The binder covers a patch of strands and loops on the Obg domain of the GTPase Obg from Thermosipho africanus. The strands present aromatic and other nonpolar side chains, while the loops are rich in glycine and charged residues.

Target sequence: ADFIDRIVIYVKGGKGGDGSASFRHEKYVPKGGPDGGDGGNGGYVFLKANPNLSTLLSVSEKKKYIAENGENGKGKKMHGRNGKDVVIDVPVGTVVKDFETGEIIADLDKPGMVVCVARGGKGGRGNVHFKSSTMRAPKISERGFEGEERKLVLELKLL

The 65-residue minibinder meets this surface with two helices and their connecting loop.

Starting binder sequence: GREAEKEDLEDEAKRAYREALVAQGEKDTAKGDTSEETQKQAEENLAEIEGKYAETKAQIEEKFQ

All structures and binding effects here are computed predictions, not laboratory measurements. Each variant is built on and compared with the parent sequence, meaning the best design so far.

## Variant 1

Q: Does changing binder glutamate 7 to glutamine and glutamine 39 to arginine outperform the starting sequence?

A: No, they are predicted to perform alike. In the first helix, Gln7 loses a salt bridge to target Arg81 but lies against that residue and His79. In the second, Arg39 keeps contact with target Lys110 and adds a hydrogen bond to the Asp109 backbone. Neither replacement is kept.

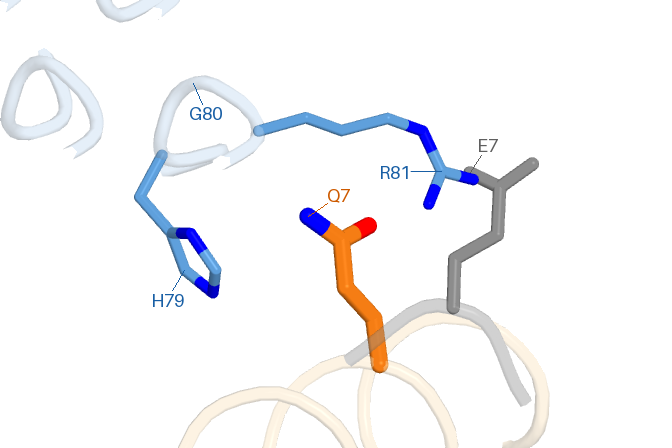
Glutamate 7 to glutamine, with the old side chain gray, the new one orange, and target His79, Gly80 and Arg81 blue. In every panel, a dashed line is a polar contact in that particular model; only those that persist from model to model count as bonds in the text.

## Variant 2

Q: Say the binder changes aspartate 11 to asparagine. Gain, loss, or no real change in binding?

A: A large predicted gain. Asp11, in the first helix, contacts target His79 and forms a salt bridge with Arg81, whereas Asn11 only grazes His79, Gly80 and Asn82. A neutral amide may suit this loop's backbone better, though the sparser contacts do not explain the gain. This becomes the parent sequence.

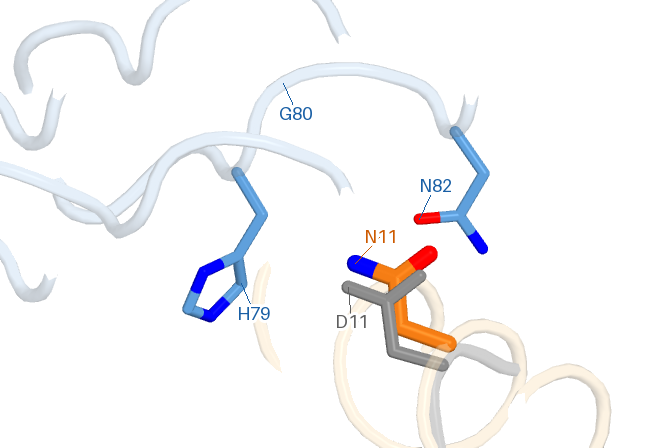
Aspartate 11 to asparagine near target His79, Gly80 and Asn82, with the old binder overlaid on the new pose.

## Variant 3

Q: Does changing binder glycine 25 to arginine reduce binding?

A: Yes, predicted binding falls sharply. Gly25, in the first helix, skims target Met113, Val114 and Val115. With arginine, the binder cannot be placed reliably, possibly because a long, charged side chain has no room against this strand. Glycine stays.

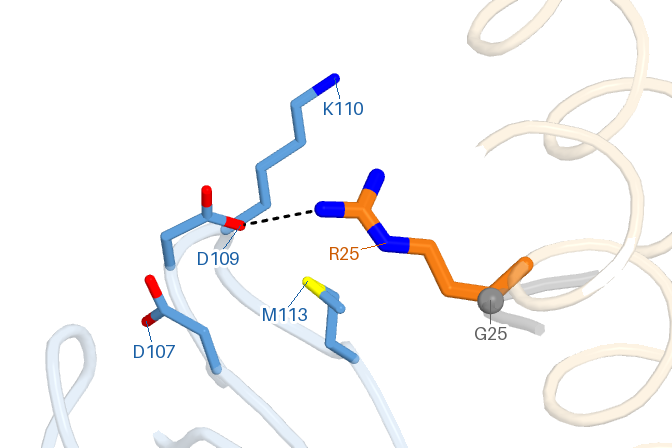
Glycine 25 to arginine near target Asp107, Asp109, Lys110 and Met113, with the old binder overlaid on the new pose.

## Variant 4

Q: Does a binder with leucine 21 to isoleucine outperform the parent sequence?

A: No, it is predicted to underperform. Ile21 keeps leucine's contact with target Phe46 and adds Val114, so the contacts do not explain the loss. Isoleucine branches close to the backbone, which may suit the first helix less well. Leucine stays.

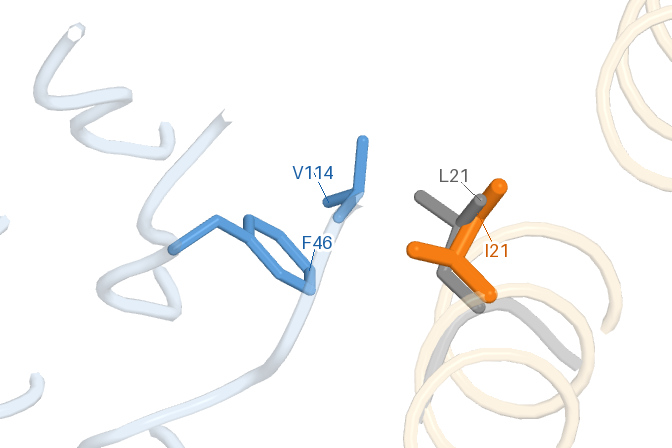
Leucine 21 to isoleucine beside target Phe46 and Val114.

## Variant 5

Q: Suppose the binder carries arginine 18 to leucine and glycine 32 to lysine. Gain, loss, or no real change?

A: No real change in computed binding. Arg18 hydrogen-bonds to the target backbone at Gly42 and Gly83, rests on Tyr44 and pairs with Asp85. In a different pose, Leu18 meets target Phe46, Val87 and Val114, perhaps compensating with nonpolar contact. Loop position 32 loses its faint contact with target Asp109. Neither replacement is kept.

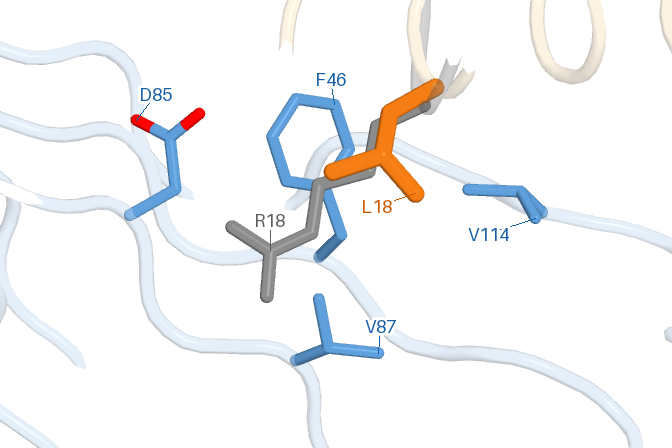
Arginine 18 to leucine near target Phe46, Asp85, Val87 and Val114, with the old binder overlaid on the new pose.

## Variant 6

Q: Does changing binder arginine 18 to asparagine and glutamate 19 to phenylalanine reduce binding?

A: No, predicted binding holds. The pose shifts, and these positions lose their hydrogen bonds and their salt bridges to target Asp85 and Arg119. Asn18 instead touches target Phe46, while Phe19 covers target Tyr44, Phe46 and Cys116, which may offset the loss. The parent sequence stands.

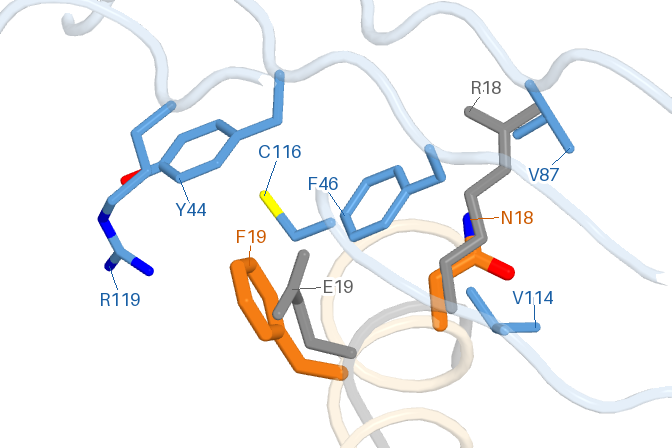
Arginine 18 to asparagine and glutamate 19 to phenylalanine near target Tyr44, Phe46 and Cys116, with the old binder overlaid on the new pose.

## Variant 7

Q: Does a binder with threonine 34 to tyrosine outperform the parent sequence?

A: No, it is predicted to underperform by a wide margin. Tyr34 keeps threonine's contact with target Asp109 and adds hydrogen bonds to Asp107 and Asp109. However, binder Lys31 loses its backbone hydrogen bond to target Lys110, suggesting that the ring disturbs the binder's loop. Threonine stays.

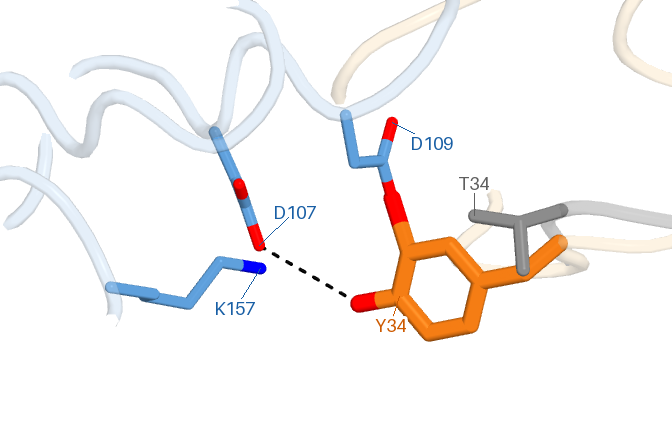
Threonine 34 to tyrosine with target Asp107, Asp109 and Lys157.

## Variant 8

Q: Say the binder changes threonine 38 to glutamine. Gain, loss, or no real change?

A: A large predicted loss. Thr38, in the second helix, sits against target Lys110, which Gln38 only brushes. Binder Lys31 also loses its backbone hydrogen bond to that lysine, so compact threonine may help seat this region. It stays.

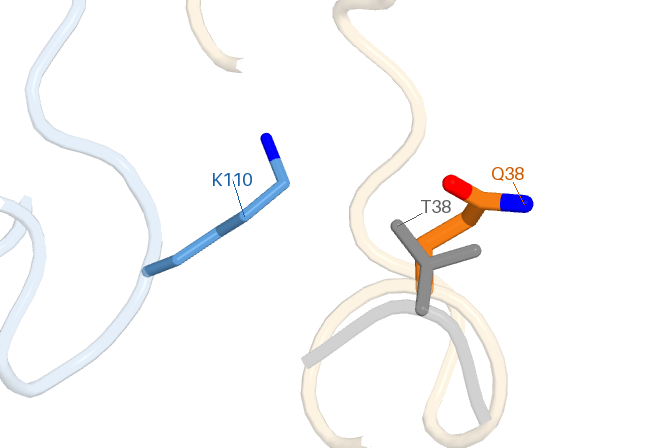
Threonine 38 to glutamine beside target Lys110.

## Variant 9

Q: Does changing binder threonine 34 to tryptophan reduce binding?

A: Yes, modelled binding drops steeply. This loop position trades target Asp109 for Lys110. Contacts appear elsewhere, but binder Asp8, Glu19 and Thr29 lose interactions with target His79, Arg119 and Ala106, respectively. As with tyrosine, bulk may be the problem. Threonine stays.

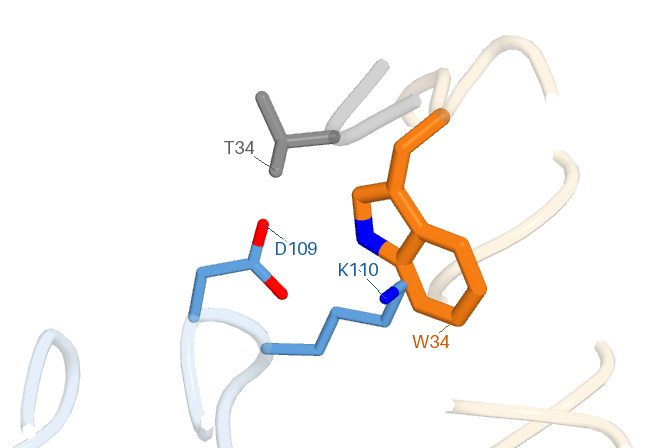
Threonine 34 to tryptophan beside target Asp109 and Lys110.

## Variant 10

Q: Does a binder with alanine 4 to tyrosine and threonine 38 to glutamate outperform the parent sequence?

A: No, it is expected to underperform. Where Ala4 grazes the target loop from Lys76 to His79, Tyr4 presses against it and hydrogen-bonds to the target backbone from Gly36 to Asp38. Glu38, like glutamine, loosens contact with target Lys110, and binder Lys31 again loses its bond there. Neither replacement can be blamed alone, and both are dropped.

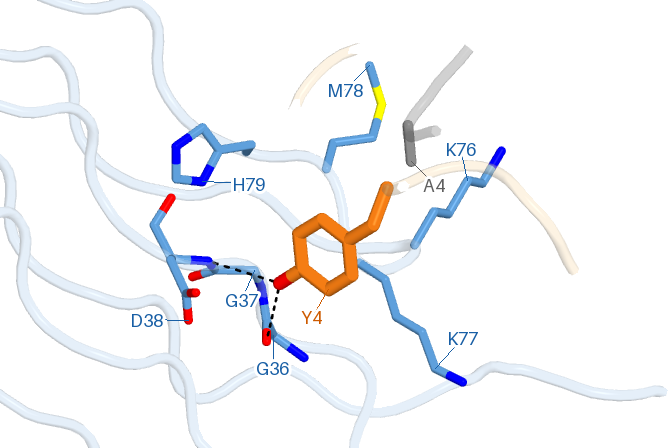
Alanine 4 to tyrosine with target Gly36 to Asp38 and Lys76 to His79.

## Variant 11

Q: Suppose the binder carries glutamate 7 to glutamine and lysine 31 to asparagine. Gain, loss, or no real change?

A: A predicted gain. Position 7 extends its contact from target Met78 to His79 and Arg81, and Asn31 preserves the loop's backbone bond to target Lys110. Binder Asn11 gains a hydrogen bond to the target's Gly80 backbone, and binder Lys14 pairs with target Asp85. Neither replacement is tested alone, and both enter the parent sequence.

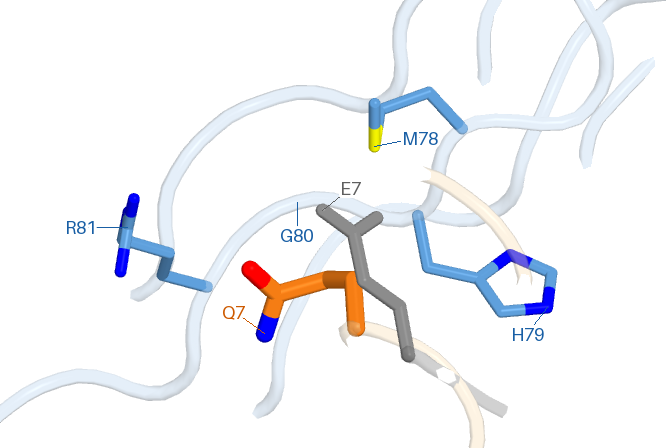
Glutamate 7 to glutamine beside target Met78, His79, Gly80 and Arg81.

## Variant 12

Q: Does changing binder aspartate 8 to lysine and glutamate 43 to leucine reduce binding?

A: No, computed binding holds. Position 8 lies against target His79 with either charge, suggesting that charge matters little there. In the second helix, Leu43 reaches target Gly112, where glutamate has no lasting contact. Neither replacement is kept.

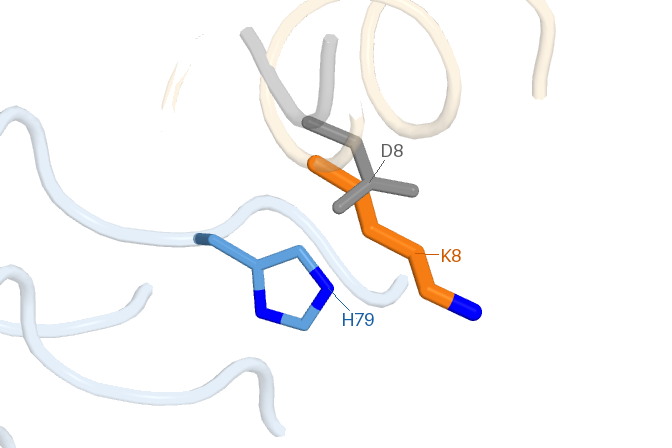
Aspartate 8 to lysine beside target His79.

## Variant 13

Q: Does a binder with glutamate 3 to tyrosine and glutamine 7 to isoleucine outperform the parent sequence?

A: No, it is predicted to underperform. Both positions still touch target Met78, and Tyr3 adds a hydrogen bond to target Arg81. However, binder positions 7 and 8 lose target His79, and binder Lys14 parts from target Asp85. These losses may outweigh the new contacts, and both replacements are dropped.

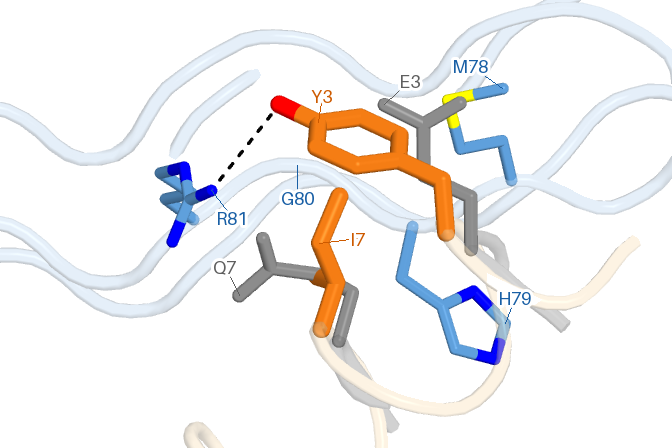
Glutamate 3 to tyrosine and glutamine 7 to isoleucine near target Met78, His79 and Arg81.

## Variant 14

Q: Say the binder changes aspartate 8 to glutamine and glutamine 39 to leucine. Gain, loss, or no real change?

A: No real change is predicted. Gln8 retains contact with target His79, as Leu39 does with target Lys110 and Pro111. These contacts seem to accept varied chemistry. The parent sequence stands.

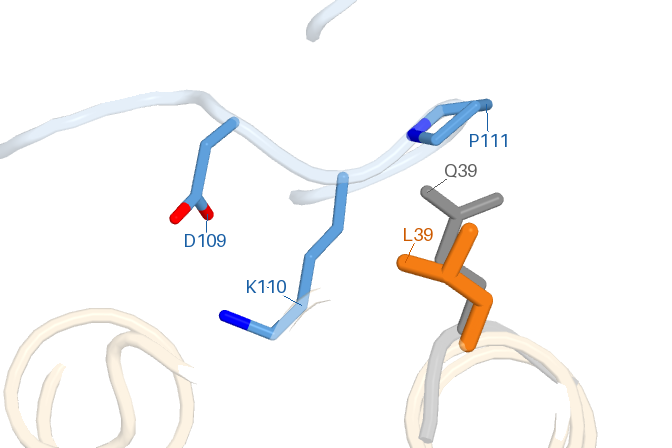
Glutamine 39 to leucine beside target Asp109, Lys110 and Pro111.

## Variant 15

Q: Does changing binder alanine 42 to valine and glutamate 43 to leucine reduce binding?

A: No, it slightly increases predicted binding. Val42 rests on target Lys110, which alanine only grazes, and binder Thr38 regains contact there. Leu43, unlike glutamate, brushes target Pro111 and Gly112. Added nonpolar surface on the second helix may help, and the pair enters the parent sequence.

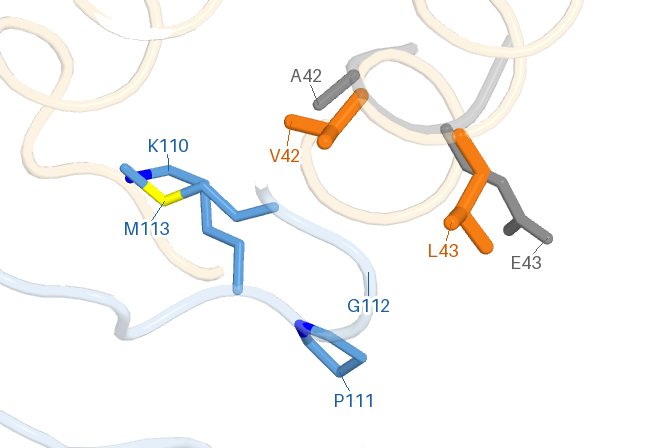
Alanine 42 to valine and glutamate 43 to leucine beside target Lys110 to Met113.

## Variant 16

Q: Does a binder with alanine 4 to glutamine and lysine 14 to threonine outperform the parent sequence?

A: No, they are expected to perform alike. Position 4 moves from target Met78 to Lys77, hydrogen-bonding to its backbone. Thr14 gives up the salt bridge to target Asp85 and only skims Asn82. These first-helix changes may cancel, and neither is kept.

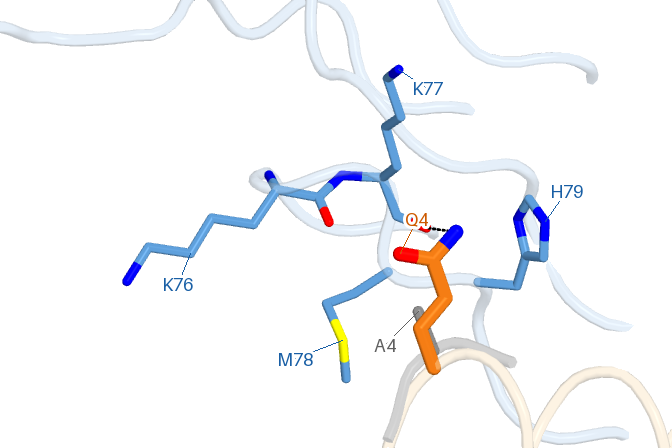
Alanine 4 to glutamine beside target Lys76 to His79.

## Variant 17

Q: Suppose the binder carries arginine 18 to histidine and glutamine 59 to leucine. Gain, loss, or no real change?

A: No real change in modelled binding. His18 loses arginine's bonds to the target backbone but keeps Tyr44, adds Phe46 and exchanges the Asp85 salt bridge for a hydrogen bond, apparently an even trade. Position 59, in the second helix, has no stable target contact either way. The parent sequence stands.

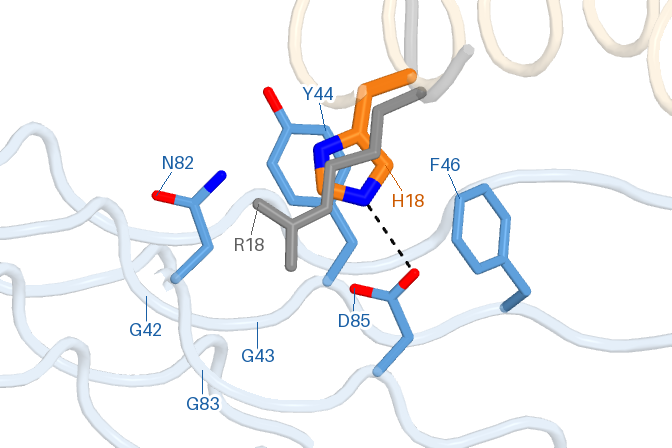
Arginine 18 to histidine among target Gly42, Tyr44, Phe46, Gly83 and Asp85.

## Variant 18

Q: Does changing binder valine 42 to threonine reduce binding?

A: No, predicted binding holds. Threonine is similar in shape but more polar, and it touches target Lys110 only lightly, so valine's closer contact seems dispensable. With no gain, valine stays.

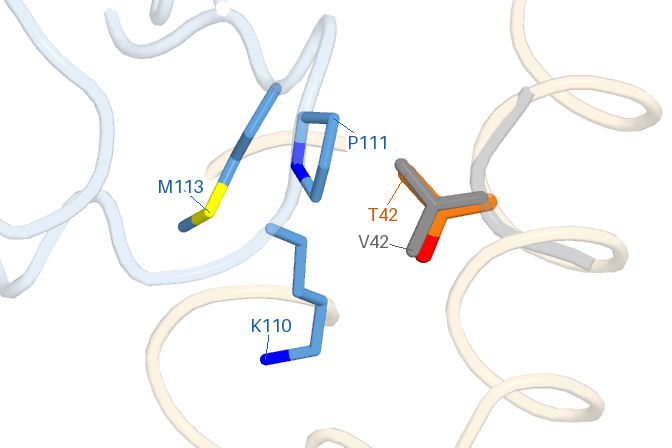
Valine 42 to threonine beside target Lys110, Pro111 and Met113.

## What the predictions favor

The best design overall is variant 15: GREAEKQDLENEAKRAYREALVAQGEKDTANGDTSEETQKQVLENLAEIEGKYAETKAQIEEKFQ

It carries glutamate 7 to glutamine, aspartate 11 to asparagine, lysine 31 to asparagine, alanine 42 to valine and glutamate 43 to leucine. It is predicted to bind far better than the start, with a confidently modelled interface.

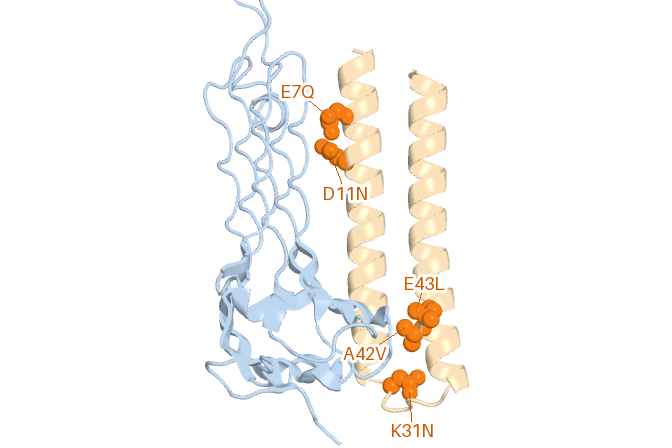
The final complex, with the target pale blue, the binder pale orange and side chains that differ from the start as orange spheres.

Against the target loop from Met78 to Asn82, the predictions favor neutral amides on the binder: clearly asparagine over aspartate at 11, and less certainly glutamine at 7. Over the target strands bearing Tyr44, Phe46 and Met113 to Cys116, they favor leucine over isoleucine at 21 and glycine over arginine at 25, with binder Val22 also supplying nonpolar contact. Binder positions 18 and 19 accept either charged pairing or, in another pose, nonpolar packing.

Around target Asp109 and Lys110, the predictions favor small threonines at binder positions 34 and 38, with a slight benefit from Val42 and Leu43 together. They argue against large aromatics at 34 and longer polar side chains at 38, most of which cost the binder loop its backbone hydrogen bond to target Lys110.